The target was a DUF6916 domain-containing protein from Nitrospirillum amazonense. Its site spanned strands and nearby loops, with hydrophobic side chains alongside acidic ones.

Target sequence: MLGELKAEHFLPLIDQDFTVTYPDYQETLKLYEIEHGKKSVAPGRFRDPFSLFFNGSDPERVLNQQIHPVTHPTLGTLEIFLVPLGRNENGTFYYQAVFS

Starting binder, an 87-residue helical minibinder: MSKAEQYLKQIDEAQDAGDIDEMLRLAKLAVEEILRAQKTGAATFKEVKHYRRQAVAALHYIAENASPETRVEVLEVYELMASFLKN

In silico complex, binder last:
């Protein structure tokens, strides 16, 4: 479950490809940054928050803001809420996933 | 300090106070301002990127701590923020 994953689990995966696959579409996401979020004064129920940032490869189609099945060989398939943040200069999209 | 930065700072303060409804109200304002600043060129590419990261983190926190009814509003704010991709 996503609740058990920490930033450390993703740190060795920086610059590696993750795949979002649907029957008629596939996008490759490259993890390029991990950012720690605001530390809570009352963190009792949750791990320390962090964000993952991904670069997509398809300049023609953005992944909608929703939960996507994101696969990596090490982690298997994770149900990750991806938020498209904008376009890179080369026209591909970049995304944020918040883990809290 | 830009208007977007002011709203984002106020969201942090509301989070410290545990005021989820205020966080949501401010998040709507922040997202509207970020979109306006991007559309008009009032914010640089790098600034918009930074503001969006903060807004997304805030919306996620609100969603995790909100009632089911409030989560619907959070999704609407996410969709508003995604509207910049229609360009």
């Amino acid at each position: 479950m996503l609740g058990e994953l920490k930033a450390e689990h993703f740190l060795p995966l920086i610059d590696q490809d993750f795949t979002v696959t649907y029957p008629d579409y596939q996008e490759t996401l490259k993890l390029y940054e991990i950012e720690h979020g605001k530390k809570s004064v009352a963190p009792g129920r949750f791990r320390d928050p962090f964000s993952l940032f991904f670069n997509g490869s398809d300049p023609e189609r953005v992944l909608n803001q929703q939960i996507h099945p994101v696969t990596h060989p090490t982690l298997g398939t994770l149900e990750i809420f991806l938020v498209p943040l904008g376009r890179n200069e080369n026209g591909t999209f970049y995304y944020q996933a918040v883990f809290s | 300090m830009s208007k977007a930065e002011q709203y984002l700072k106020q969201i942090d303060e509301a989070q410290d106070a545990g005021d989820i409804d205020e966080m949501l109200r401010l998040a709507k304002l922040a997202v509207e301002e970020i979109l306006r600043a991007q559309k008009t060129g009032a914010a640089t590419f790098k600034e918009v990127k930074h503001y969006r990261r903060q807004a997304v983190a805030a919306l996620h926190y609100i969603a995790e701590n909100a009632s089911p009814e409030t989560r619907v509003e959070v999704l609407e704010v996410y969709e508003l923020m995604a509207s910049f991709l229609k360009n």

Binder helix 1 met target loop residue K38, helix 3 crossed the strands bearing E33, E35, V83 and V98, and helix 4 lay against Q65, F81, P84 and F93. All structures and outcomes were computed rather than measured, each effect coming from a comparison of predicted interfaces. Every mutant was made from, and judged against, the best design so far, called the parent.

## Mutant 1: L85G

Binder L85, in helix 4, rested against target P84, G86 and F93. Replacing it with glycine was predicted to weaken binding. Glycine only grazed G86, R87 and F93, and although binder A82 gained contact with target Q65, this probably could not make up for the lost hydrophobic packing.

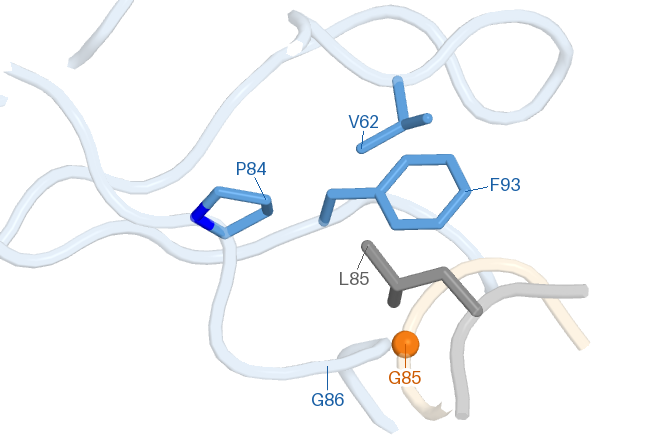
L85G, with the old side chain in gray, the new residue in orange and target V62, P84, G86 and F93 in blue. Throughout, dashed lines are the polar contacts of just the one model drawn; the text goes by what most predictions agree on, which may be fewer bonds.

## Mutant 2: Y78H

Y78, also in helix 4, lay against target Q65 and F81. With histidine there, the modelled interface was about as good as the parent's. Histidine left F81 but hydrogen-bonded to Q65, possibly an even trade.

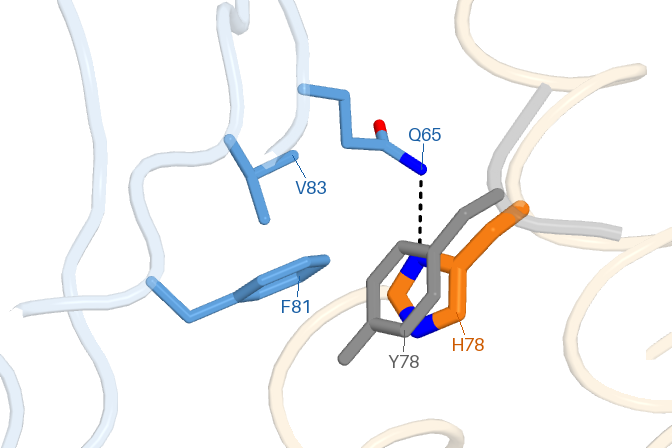
Y78H beside target Q65, F81 and V83.

## Mutant 3: A57Q and H60D

In helix 3, A57 brushed target Q96 and V98, while H60 contacted V98 and hydrogen-bonded to S100. The predicted effect of the pair was strongly negative. No reliable binding pose emerged; crowding at position 57 or a charge beside hydrophobic V98 could have been responsible.

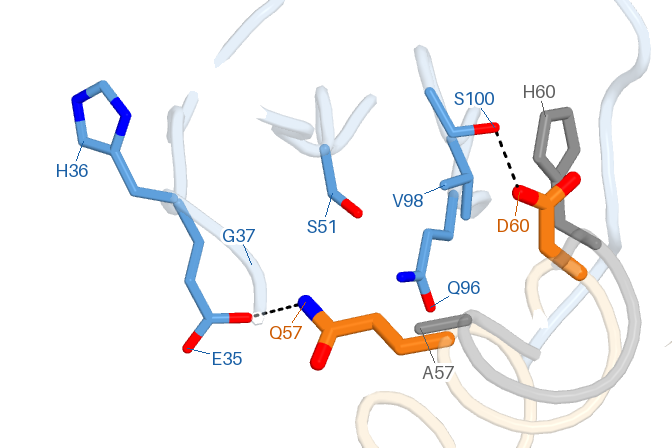
A57Q and H60D with target residues including Q96, V98 and S100.

## Mutant 4: D12K and K49Q

D12 in helix 1 shared a backbone hydrogen bond with target K38, and K49 in helix 3 leaned on target Y94. This mutant was predicted to bind worse. Its placement was uncertain, so repulsion between the new lysine and K38 remained a conjecture, inseparable from the effect of K49Q.

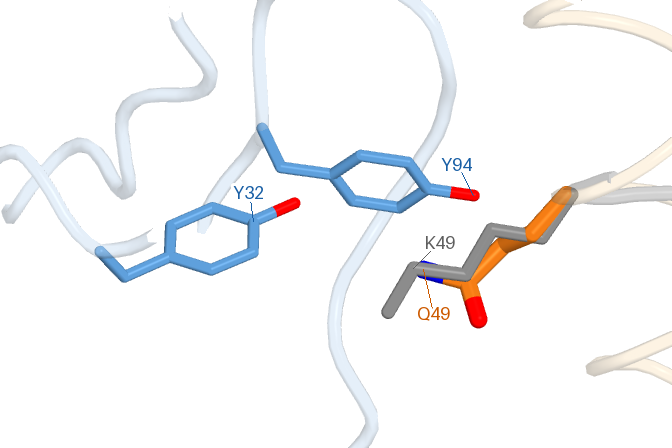
K49Q beside target Y32 and Y94.

## Mutant 5: Y78N

Asparagine replaced the binder ring that touched target Q65 and F81. The predicted effect was neutral. N78 only skimmed Q65, and binder D12 lost its hydrogen bond to target K38, suggesting that neither the ring nor that bond was essential in this parent.

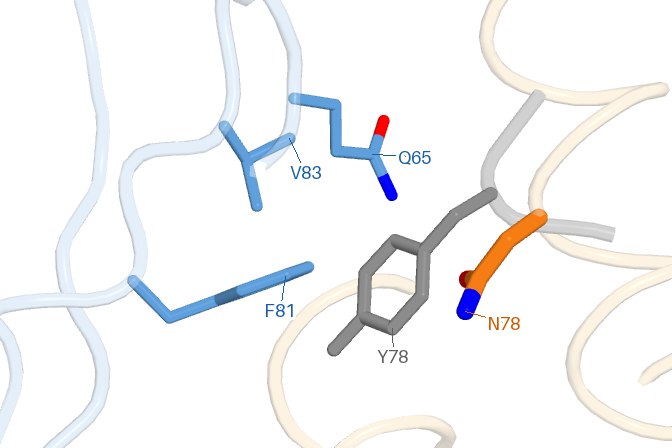
Y78N near target Q65, F81 and V83.

## Mutant 6: E79I

E79, in helix 4, made only glancing contact with target Q65. Isoleucine left predicted binding essentially unchanged. It found no stable partner, as might be expected at the edge of an interface, and the D12 hydrogen bond again disappeared.

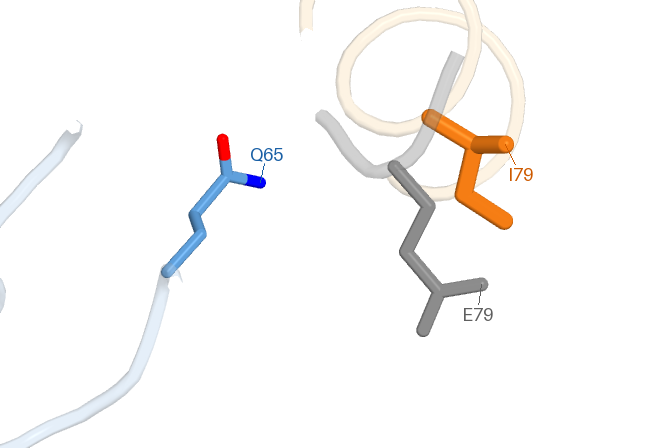
E79I near target Q65.

## Mutant 7: A82Y

A82, in helix 4, had no persistent contact with the target. With tyrosine, the modelled interface neither improved nor deteriorated appreciably. The new side chain hydrogen-bonded to target N64 and lay against N64, Q65 and P84, so added contacts alone did not ensure a gain. The starting design remained the parent.

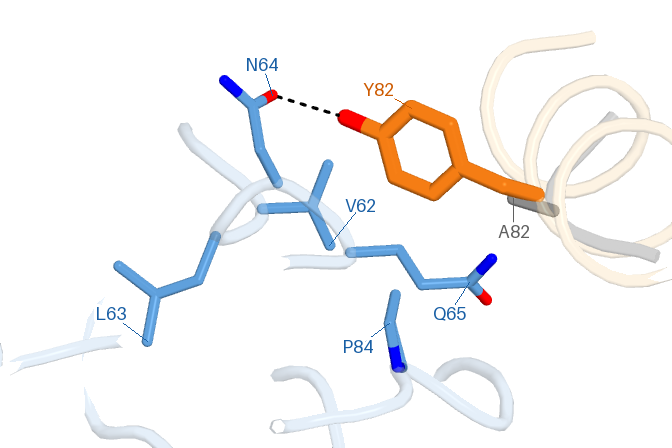
A82Y among target residues including N64, Q65 and P84.

## Mutant 8: R52K

Binder R52, in helix 3, rested on the target's L85. Lysine was predicted to strengthen binding, and the substitution was carried forward. It kept that contact and hydrogen-bonded to the leucine's backbone. Binder F84 also reached target P84 and F93, while binder L85 exchanged target G86 for V62. The slimmer cation may have let helix 4 settle closer.

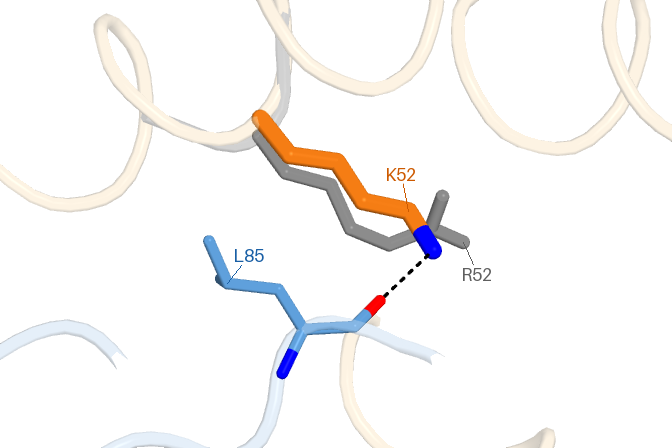
R52K beside target L85.

## Mutant 9: F45K and M81I

F45 in helix 3 grazed target R87 and Y94, and M81 in helix 4 had no consistent partner. The modelled interface improved greatly, and both substitutions entered the parent. K45 made no lasting contact, while I81 lightly touched target V83, P84 and L85. A branched side chain may have suited that hydrophobic strand, but such faint contacts did not explain the gain, and neither substitution was tested alone.

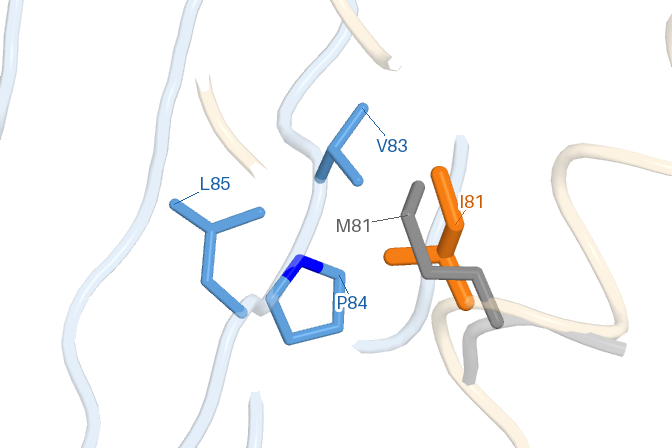
M81I facing target V83, P84 and L85.

## Mutant 10: H60V

Binder H60 touched target V98 and hydrogen-bonded to S100. The predicted effect of valine was positive, making this mutant the parent. V60 retained only the V98 contact, so a compact nonpolar group probably suited the spot better than a polar ring. Elsewhere, binder R53 regained a salt bridge with target E35 and binder Y78 formed a backbone hydrogen bond with Q65, while binder K52 lost its bond to target L85.

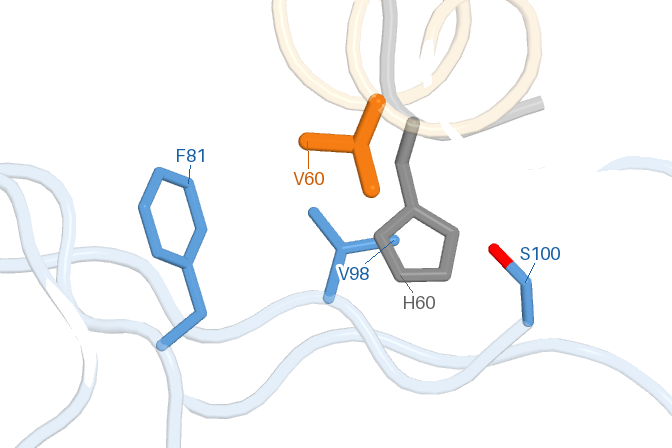
H60V near target F81, V98 and S100.

## Mutant 11: K52H and Y78I

Binder K52 now only brushed target Q96, while Y78 had its backbone bond with Q65 and lay against F81. The double mutant was predicted to bind much worse. H52 held no regular contact, and I78 met Q65 and V83. Binder I81 lost its packing against those same residues, a possible cause that could not be assigned to either substitution.

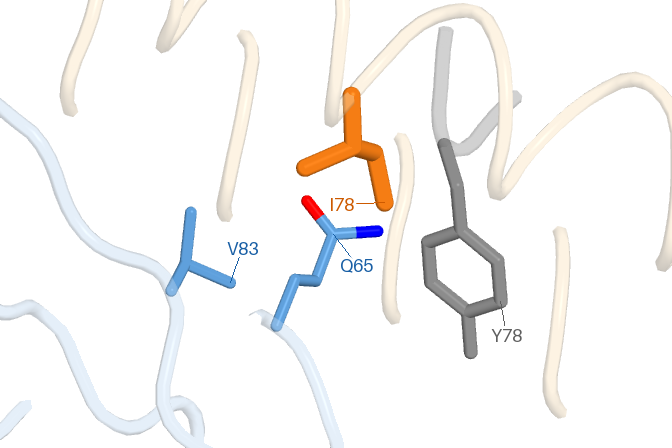
Y78I with target Q65 and V83, the parent superimposed on the mutant's pose.

## Mutant 12: D12E and L85F

Binder D12 contacted target K38, and binder L85 sat against P84 and F93. Enlarging both had a negative predicted effect. The pose shifted: E12 formed a salt bridge with target R45, F85 covered target P84, L85, G86 and F93, and binder Q15 left K38. Either larger residue might have displaced the binder from a better fit.

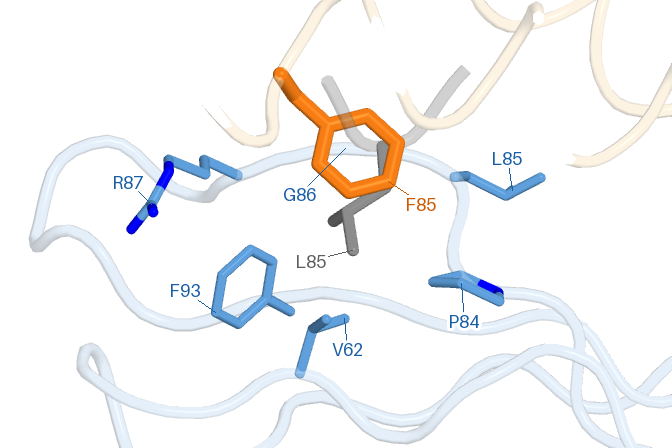
L85F with target residues including P84, G86 and F93, the parent superimposed on the mutant's pose.

## Mutant 13: V60L

Binder V60, which lay against target V98, was lengthened to leucine. The modelled interface deteriorated sharply. Leucine still touched V98, but binder Q15 lost target K38, and Q65 lost its backbone bond with binder Y78 and its contact with I81. These distant changes suggested that the longer side chain altered how the whole binder sat.

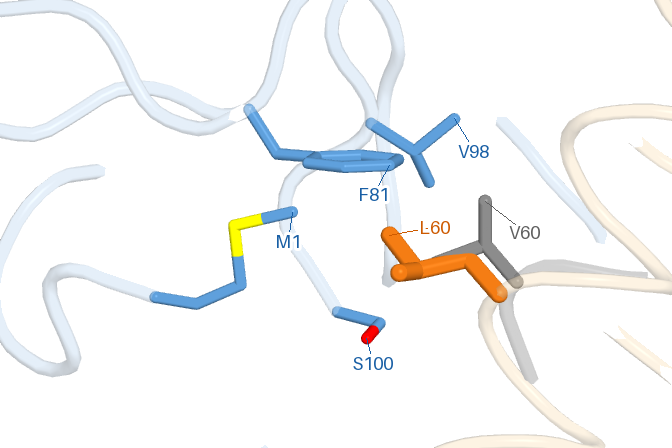
V60L among target M1, F81, V98 and S100.

## Mutant 14: K52W

Tryptophan replaced binder K52, which lightly touched target Q96. This was predicted to weaken binding greatly. The ring merely skimmed target L85 and Q96, while binder I81 lost Q65 and V83, and binder A82 lost a backbone hydrogen bond with Q65. Bulk here probably disturbed the seating of helix 4.

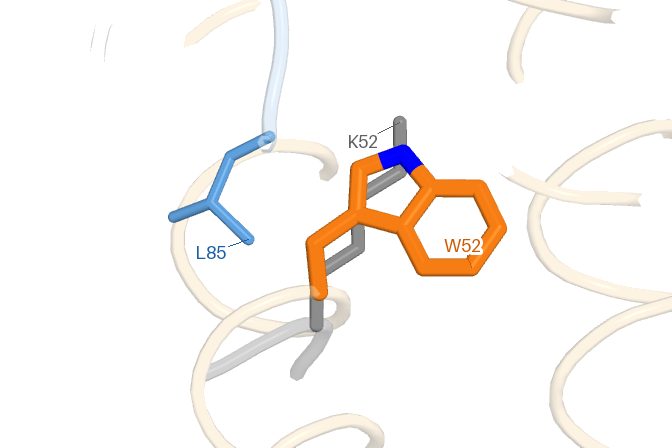
K52W beside target L85.

## Mutant 15: R53L and E64S

In helix 3, R53 formed salt bridges with target E33 and E35, lay against F53 and shared a backbone hydrogen bond with Q96; binder E64 hydrogen-bonded to S100. Replacing both had a strongly negative predicted effect. The binder could not be placed with confidence. Lost charge pairing was a likely cause, though E64S may have contributed.

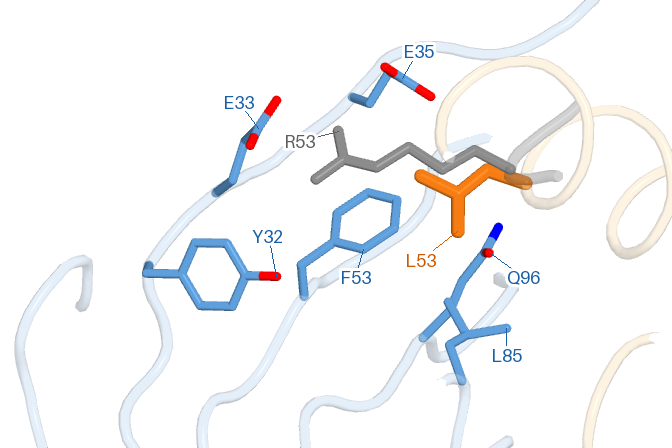
R53L with target residues including E33, E35 and F53, the mutant superimposed on the parent's pose.

## Mutant 16: R53K and A57N

Binder R53 bridged target E33 and E35, and nearby A57 grazed Q96 and V98. The mutant was predicted to bind far worse. K53 kept E35 and F53 but lost E33 and Q96; N57 hydrogen-bonded to target S51 and Q96, and binder V56 left V83. Lysine perhaps could not span both acids as arginine's broad guanidinium did, although crowding by asparagine was also plausible.

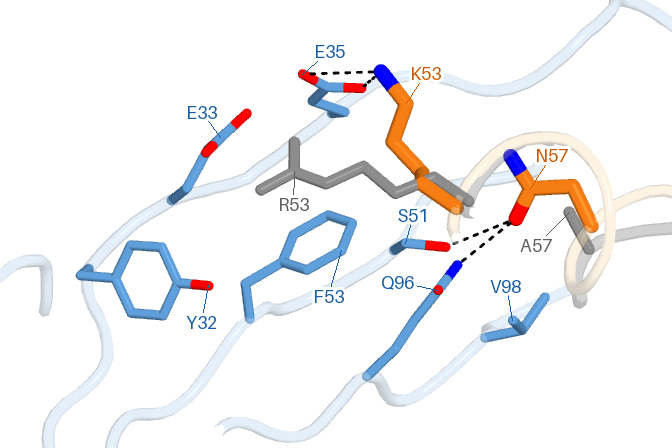
R53K and A57N with target residues including E33, E35, S51 and Q96.

## The final design

The best design was mutant 10, which carried F45K, R52K, H60V and M81I and was predicted to bind far better than the start, with a confidently modelled interface.

Final sequence: MSKAEQYLKQIDEAQDAGDIDEMLRLAKLAVEEILRAQKTGAATKKEVKHYKRQAVAALVYIAENASPETRVEVLEVYELIASFLKN

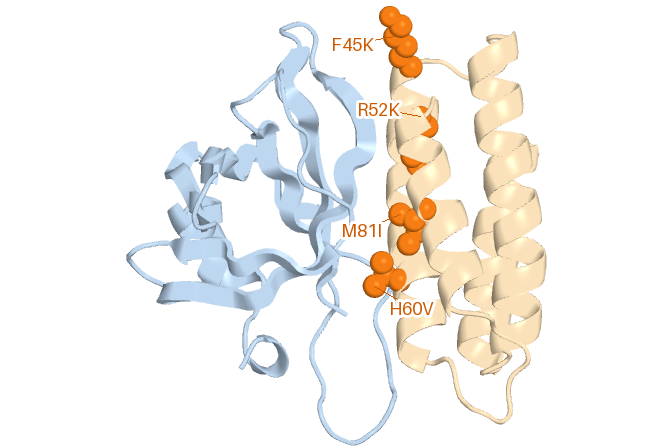
The final complex, with the target pale blue, the binder pale orange and the substituted side chains as orange spheres.

## What the predictions favored

On helix 3, the predictions favored R53 facing target E33 and E35, V56 against V83 and Q96, and valine rather than histidine or leucine at position 60, against V98. Lysine was the best residue tried at 52. Alanine looked safest at 57, although substitutions there and at 53 were only tested in pairs.

On helix 4, the favored design placed L85 against target P84 and F93, and I81, introduced together with K45, against Q65 and V83. Positions 78, 79 and 82 tolerated substitution in the starting design. Polar contacts completed the interface, with binder D12, Q15 and D16 around target K38, and binder E64 at S100.

The predictions disfavored glycine at 85 and added bulk at 52 or 60. Overall, they favored preserved charge pairs and modest side chains that fitted the strands over larger ones that simply touched more.